Researcher: The target is a transglutaminase-like cysteine peptidase from Hyphomicrobiales: MKSTLYIGGVFMLAMVWLTGPALGFSRNMQTLGGTSQPIGHYNFCKLYPSECNYRTPDSAPMKLNKAAWNRMVSINAKVNRDIIPMTDQDVFGVEEFWAYPKAVGDCEDYVLLKQKLLMQMGFRASDLLITIVRQTDGSGHAVLTVRTDHGDFILDNMHDEVLLWSQTDYTFLKRQSSVNTGRWTKLQDSRATFVGSIRK

The starting nanobody is: EVQLVESGGGLVQPGGSLRLSCAASGFILFAFNVAWFRQAPGKEREFVAESGPFEILGYGASVVGRFTMSRDDSKNTVYLQMNSLRAEDTAVYYCAARASSRSSGPYDYWGQGTLVTVSS

Predicted complex (target, then binder):
Amino acid sequence: MKSTLYIGGVFMLAMVWLTGPALGFSRNMQTLGGTSQPIGHYNFCKLYPSECNYRTPDSAPMKLNKAAWNRMVSINAKVNRDIIPMTDQDVFGVEEFWAYPKAVGDCEDYVLLKQKLLMQMGFRASDLLITIVRQTDGSGHAVLTVRTDHGDFILDNMHDEVLLWSQTDYTFLKRQSSVNTGRWTKLQDSRATFVGSIRK
Amino acid sequence: EVQLVESGGGLVQPGGSLRLSCAASGFILFAFNVAWFRQAPGKEREFVAESGPFEILGYGASVVGRFTMSRDDSKNTVYLQMNSLRAEDTAVYYCAARASSRSSGPYDYWGQGTLVTVSS
């Protein structure tokens, strides 16, 4: 470990009375109402109807504990390690084909597998929400949102770190409904309005 | 703006106590391991304590039994309770954070430090 500090901040007496806003971002994403289902998910639901007709009355996020946190972290790392990244075009001849991968897949396939494995470990479908985001280069990307009482955390095939949604560089567009796995909801991401963001 | 800000340092007599705070702004500390380090003049930076989201991960041998770390995620803050202070505890104390999914490696965020002086 290299120290980047010479002697330390002896001259740093930042006795700043921080009366500003606590965090500047919500821990959980705000939803704006129903929106269109991605075509790849529509086709997935035709192959696996039971994955897409589950309804849940419970709107409260899961209560996060150490075991659940460790499972989120380990499943994210395991699936990221075990599946070789490829586009749907490379695997199935179509860009937006959603399927459970065996050994090769793209971002949507990682998300579907993570969702399935975590549900097998006792996570609720209402807390495991497939989410569509836009990357900084303007391209689309899929991640898994884990909805918790400590915030909405992101499981991402491109990063082993499990971060709060607002700590990622993505723009959040839409996700599965927490009350109906076959429906989708639009997301508010106010960060884009502050920086004159690229069109989404 | 992502920042860690330490506070609570000052002058204290040997045998006394201080409580340091490390408050985060611009990000939520919950998913991070947070550590305290200290550096006395002319010495290398020394590990003091580290906390994960759900548990204390460890203490440095020179402080175990005297210092206690805690977290209050609702306030986005971690604390270091320092008891039975000794002259050799005099140092600038820093907090640092790294994602808890990384069990080792560098810390991504560092505070500017707060001075603790233990003298009669």

How does it sit, numbering each chain sequentially?

Modeller: All structures and binding outcomes here are computed predictions, not measurements. In CDR1, Phe30 lies against the target's Leu64, Trp69, His150 and Phe153, while Ile28 reaches its Leu164. In CDR2, Phe54 covers target Leu64, Asn65, Lys66 and Trp69, and Glu55 forms a salt bridge with that lysine. CDR3 meets target Trp69, Val73 and Glu161.

Researcher: Does Phe30Leu/Ala99His/Ser100Tyr/Ser101Ile sacrifice binding strength?

Modeller: No, predicted strength improves, and this becomes the parent, the design we build on. The pose shifts, and Leu30 keeps the old contacts except target His150. Tyr100 trades a hydrogen bond to target Trp69 for one to the Val162 backbone, and rests against Trp69 and Val73. Position 101 moves from target Val73 to Asp160 and Glu161, while His99 stays on Glu161. No single replacement can take the credit.

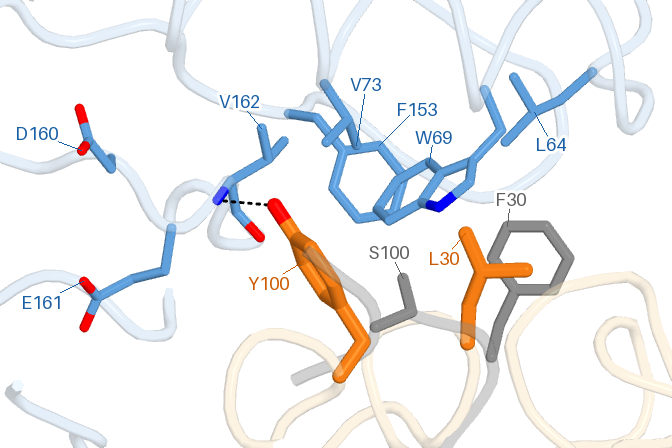
Phe30Leu and Ser100Tyr, with old side chains gray, new ones orange and target residues, including Leu64, Trp69 and Val162, blue. Throughout, dashed lines are the polar contacts of just the one model drawn; the discussion ignores those that don't recur across predictions.

Researcher: True or false: compared with the parent, Ile101His changes binding very little.

Modeller: False; predicted binding improves, and His101 is kept. Both side chains touch target Asp160 and Glu161, but a polar ring probably suits that acidic pair better than a hydrocarbon does.

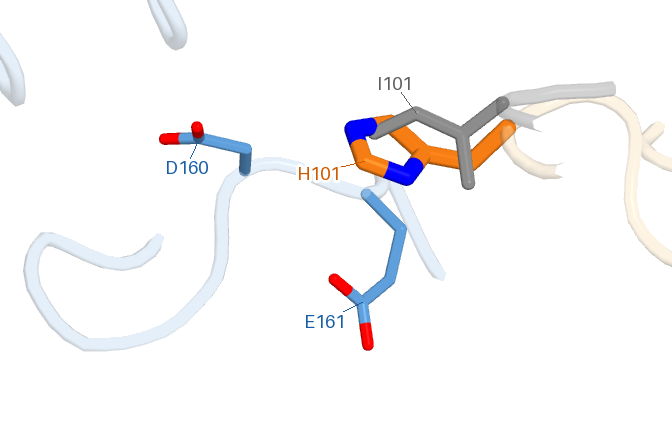
Ile101His beside target Asp160 and Glu161.

Researcher: Is Leu30Phe likely to make the binder stickier?

Modeller: No, binding is predicted to be about the same, so Leu30 stays. The pose shifts and binder Asp73 reaches target His150. In this background either side chain meets target Leu64, Trp69, His150 and Phe153, suggesting that this largely hydrophobic patch does not require an aromatic partner.

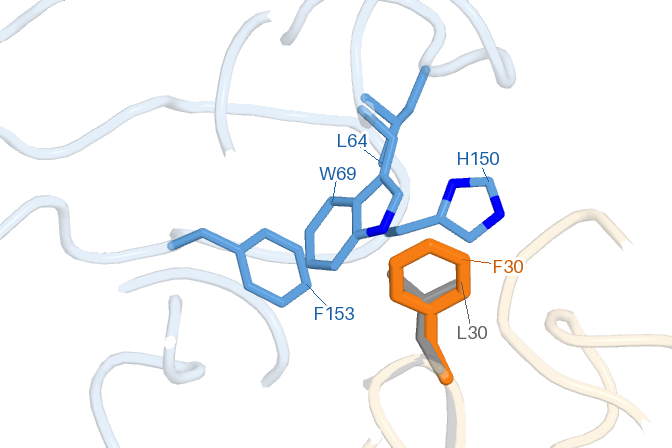
Leu30Phe among target Leu64, Trp69, His150 and Phe153, with the old binder laid onto the new pose.

Researcher: Does Tyr100Asp cost binding strength?

Modeller: Yes, the predicted loss is large, and the parent stands. Tyrosine covers target Trp69, Val73 and Val162, whereas the variant cannot be placed reliably. Aspartate removes the ring and would put a charge against nonpolar surface, a plausible penalty.

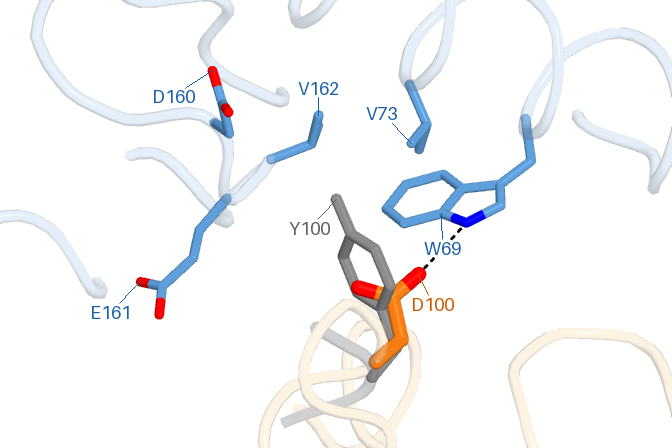
Tyr100Asp with target Trp69, Val73 and Val162.

Researcher: True or false: Ile28Trp/Leu30Phe/Phe54Leu/Tyr100Trp makes little difference.

Modeller: False; modelled binding deteriorates sharply, and the set is dropped. It alters three side chains around target Trp69, plus Ile28, which lies on target Arg27 and Leu164. No trustworthy pose emerges. Leu30Phe alone is neutral, so suspicion falls on the other replacements or the combination.

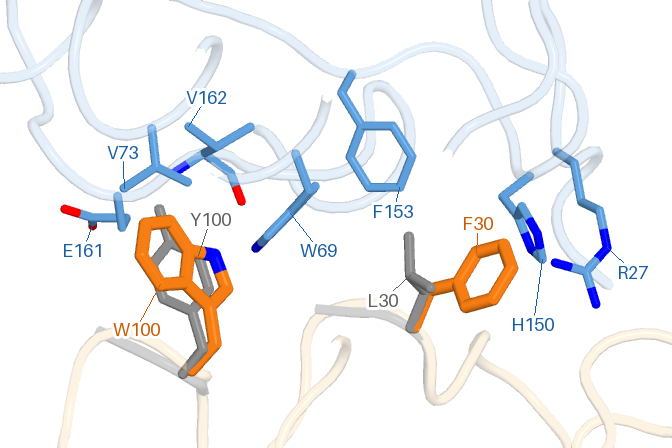
Tyr100Trp and Leu30Phe laid onto the parent's pose, near target Trp69, Val73, His150 and Phe153.

Researcher: Is Ala31Pro likely to make the binder stickier?

Modeller: Yes, it is predicted to be stickier, and becomes the parent. Proline keeps alanine's contact with target Trp69 and adds Phe153, although binder Leu30 lets go of Phe153 and binder Asp73 loses its backbone hydrogen bond to target Arg27. Proline's ring may fit these aromatics well and steady CDR1.

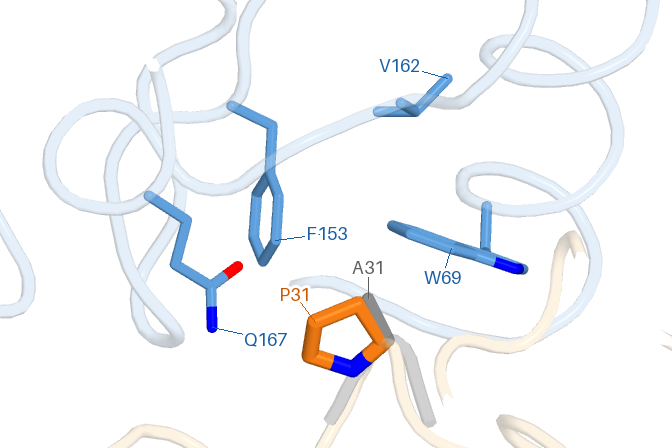
Ala31Pro beside target Trp69 and Phe153.

Researcher: Does Glu55Gln sacrifice binding strength?

Modeller: No, computed strength is preserved, and the parent keeps Glu55. Either residue only grazes target Lys66, so the charge seems to contribute little here.

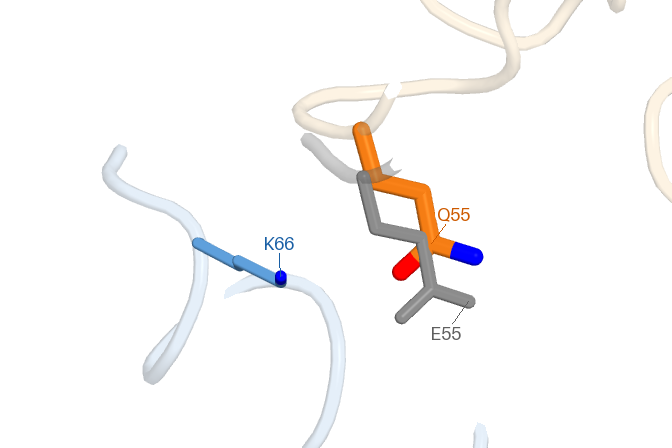
Glu55Gln beside target Lys66.

Researcher: True or false: Tyr100Met leaves binding much as it is.

Modeller: False; predicted binding is far weaker, so Tyr100 stays. The variant has no dependable pose. Methionine could offer nonpolar surface to target Trp69 and Val73, but cannot reproduce tyrosine's hydrogen bond to the Val162 backbone. Hydrophobicity alone appears insufficient.

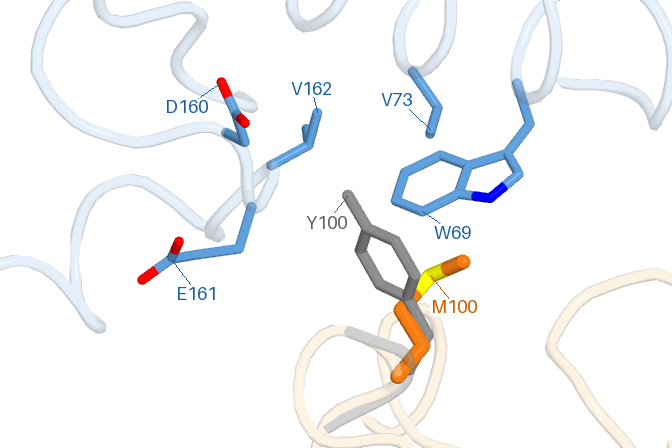
Tyr100Met laid onto the parent's pose, near target Trp69, Val73 and Val162.

Researcher: Is Tyr100Ser likely to give a stickier binder?

Modeller: Yes, binding is expected to strengthen, and the restored serine is carried forward. It gives up tyrosine's contacts and hydrogen-bonds to target Trp69. The pose shifts: binder Ile28, Phe32 and Phe54 gain target Phe153, Leu163 and His150 respectively, while Ile28 leaves target Phe25 and His99 leaves target Leu163. Serine and tyrosine share a hydroxyl that aspartate and methionine lack, and the smaller one may let neighbouring residues settle better.

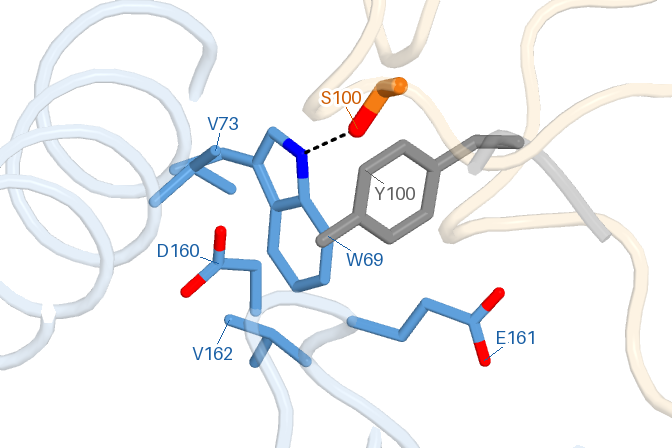
Tyr100Ser with target Trp69, Val73 and Val162.

Researcher: Does Asp108Tyr give up binding strength?

Modeller: Yes, a great deal in the prediction, so Asp108 stays. Neither side chain at this CDR3 position touches the target steadily, yet the pose shifts. Binder Arg102 gains a salt bridge with target Glu161, while Phe32, Phe54 and His99 lose target Leu163, His150 and Val162 respectively. The effect looks indirect, perhaps through the loop's shape.

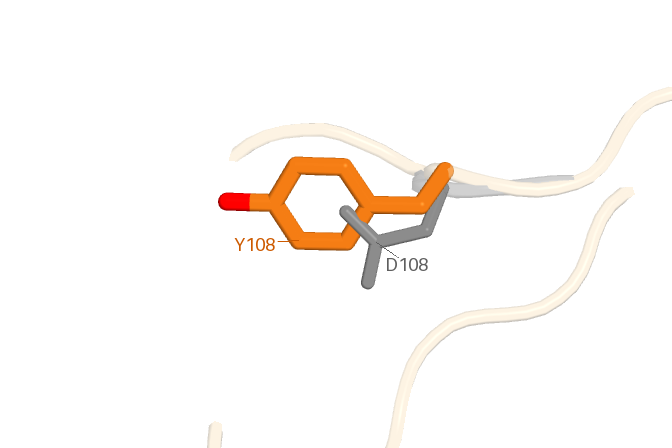
Asp108Tyr, with the old binder laid onto the new pose and no target residue near enough to draw.

Researcher: True or false: His101Lys changes binding very little.

Modeller: False; computed binding deteriorates, and His101 remains. Despite its charge, lysine forms no salt bridge, keeping target Asp160 but losing Glu161. The binder gains contacts with target Gln167 and Arg27, but loses Ser100's hydrogen bond, Phe32's contact with target Leu163 and Phe54's with His150. Shape may matter more than positive charge here.

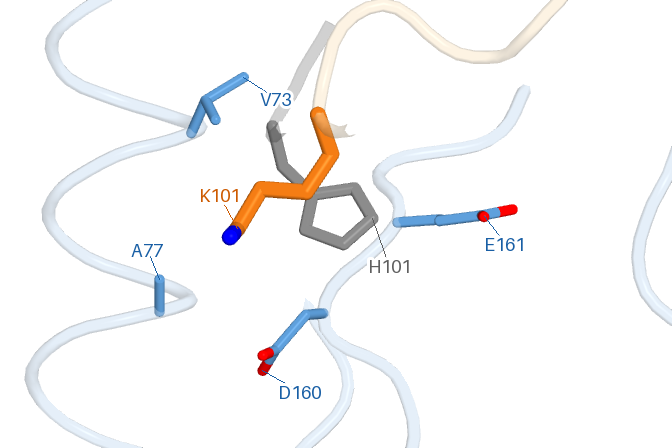
His101Lys near target Val73, Asp160 and Glu161.

Researcher: Is Ile28Asp likely to make the binder stickier?

Modeller: No, it is predicted to be less sticky, and is not kept. Aspartate gains a salt bridge with target Arg27 and a backbone hydrogen bond to Gln167, retaining Leu164 but losing Phe153. Binder Leu30 also picks up Arg27 while leaving target Leu64 and Trp69. The polar gains apparently cannot repay the lost hydrophobic packing.

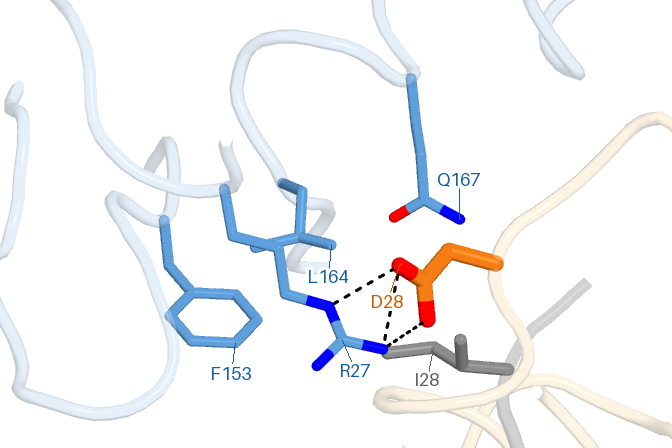
Ile28Asp among target Arg27, Phe153, Leu164 and Gln167.

Researcher: Does Phe27Glu/Phe32His/Phe54Ile/Ser100Phe sacrifice binding strength?

Modeller: Yes, predicted strength falls steeply, and the parent is unchanged. The set replaces the rings touching target Ile198, Leu163 and the patch around Trp69, and removes Ser100's hydroxyl. With no reliable pose and four changes together, the cause cannot be isolated.

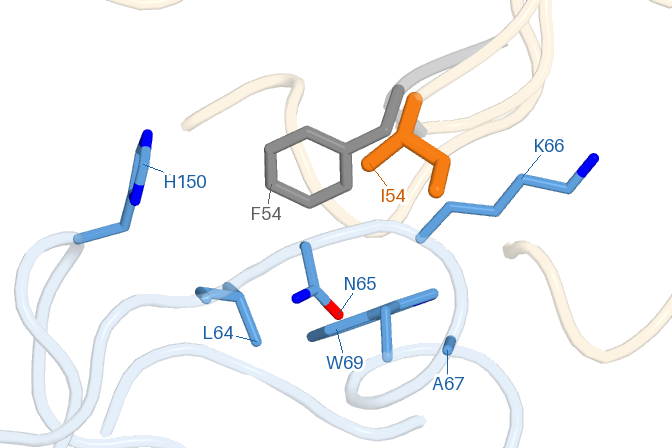
Phe54Ile laid onto the parent's pose, near target Leu64, Lys66, Trp69 and His150.

Researcher: True or false: Gly26Leu/Leu30Met/Pro31Val/Phe54Met hardly affects binding.

Modeller: False; modelled binding is much worse, and these are discarded. In the parent, Gly26 only brushes target Gln167 and Gly196, while the other three all meet target Trp69. The variant's placement is uncertain. Keeping those three hydrophobic is not enough in this combination, possibly because losing glycine and proline also reshapes CDR1.

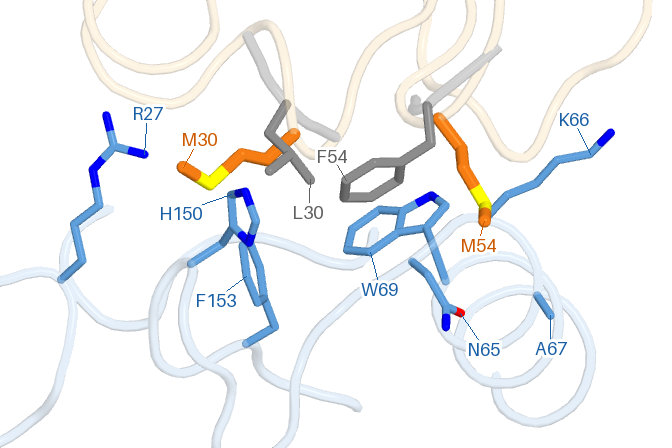
Leu30Met and Phe54Met laid onto the parent's pose, near target Lys66, Trp69, His150 and Phe153.

Researcher: Is Ile28Tyr likely to make the binder stickier?

Modeller: Yes, predicted binding is stronger, and Tyr28 is adopted. It keeps isoleucine's contacts with target Phe153 and Leu164, adds Arg27 and hydrogen-bonds to the His150 backbone. Unlike aspartate, it adds a polar link while preserving the packing, which probably explains the gain.

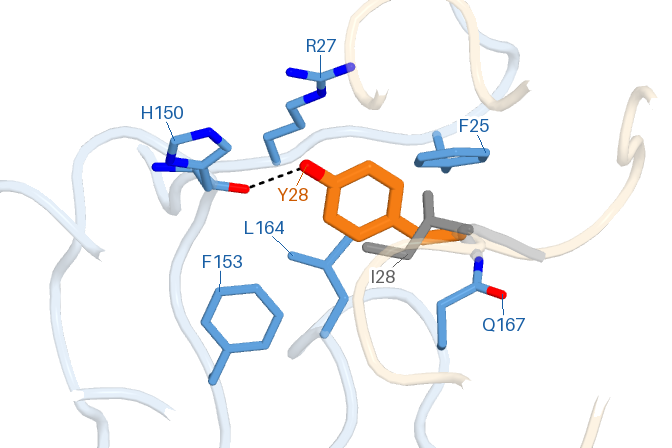
Ile28Tyr among target Arg27, His150, Phe153 and Leu164.

Researcher: Which design is best overall?

Modeller: That one, predicted to bind far better than the start. It carries Ile28Tyr/Phe30Leu/Ala31Pro/Ala99His/Ser101His: EVQLVESGGGLVQPGGSLRLSCAASGFYLLPFNVAWFRQAPGKEREFVAESGPFEILGYGASVVGRFTMSRDDSKNTVYLQMNSLRAEDTAVYYCAARHSHRSSGPYDYWGQGTLVTVSS

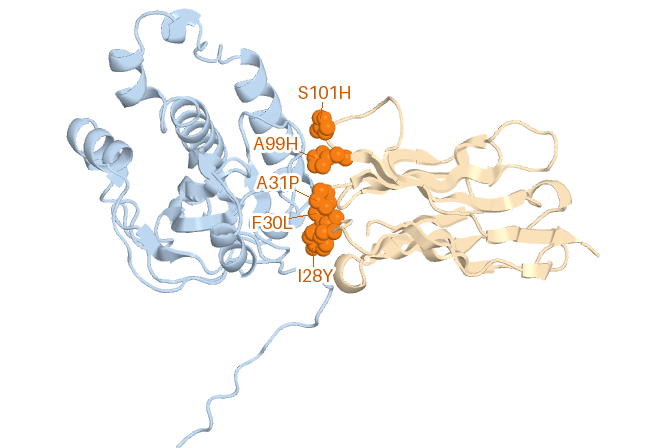
The final complex, with the target pale blue, the binder pale orange and side chains that differ from the start as orange spheres.

Researcher: What does this target want from a binder?

Modeller: The predictions favor hydrophobic cover around its Leu64, Trp69 and Phe153: leucine or phenylalanine at binder position 30, proline at 31, and tyrosine at 28 for packing plus a hydrogen bond. Binder Phe54 shares that patch and Phe32 meets target Leu163, though neither is varied alone.

In CDR3, they favor a hydroxyl at 100, preferably serine bonded to target Trp69, and histidine at 101 against target Asp160 and Glu161. Binder His99 bonds to the target's Val162 backbone, but its separate contribution is unknown.

They disfavor aspartate at binder positions 28 and 100, methionine at 100, lysine at 101 and tyrosine at 108. A new salt bridge does not appear worth losing packing elsewhere, and even a residue with no steady target contact can matter to the predicted pose.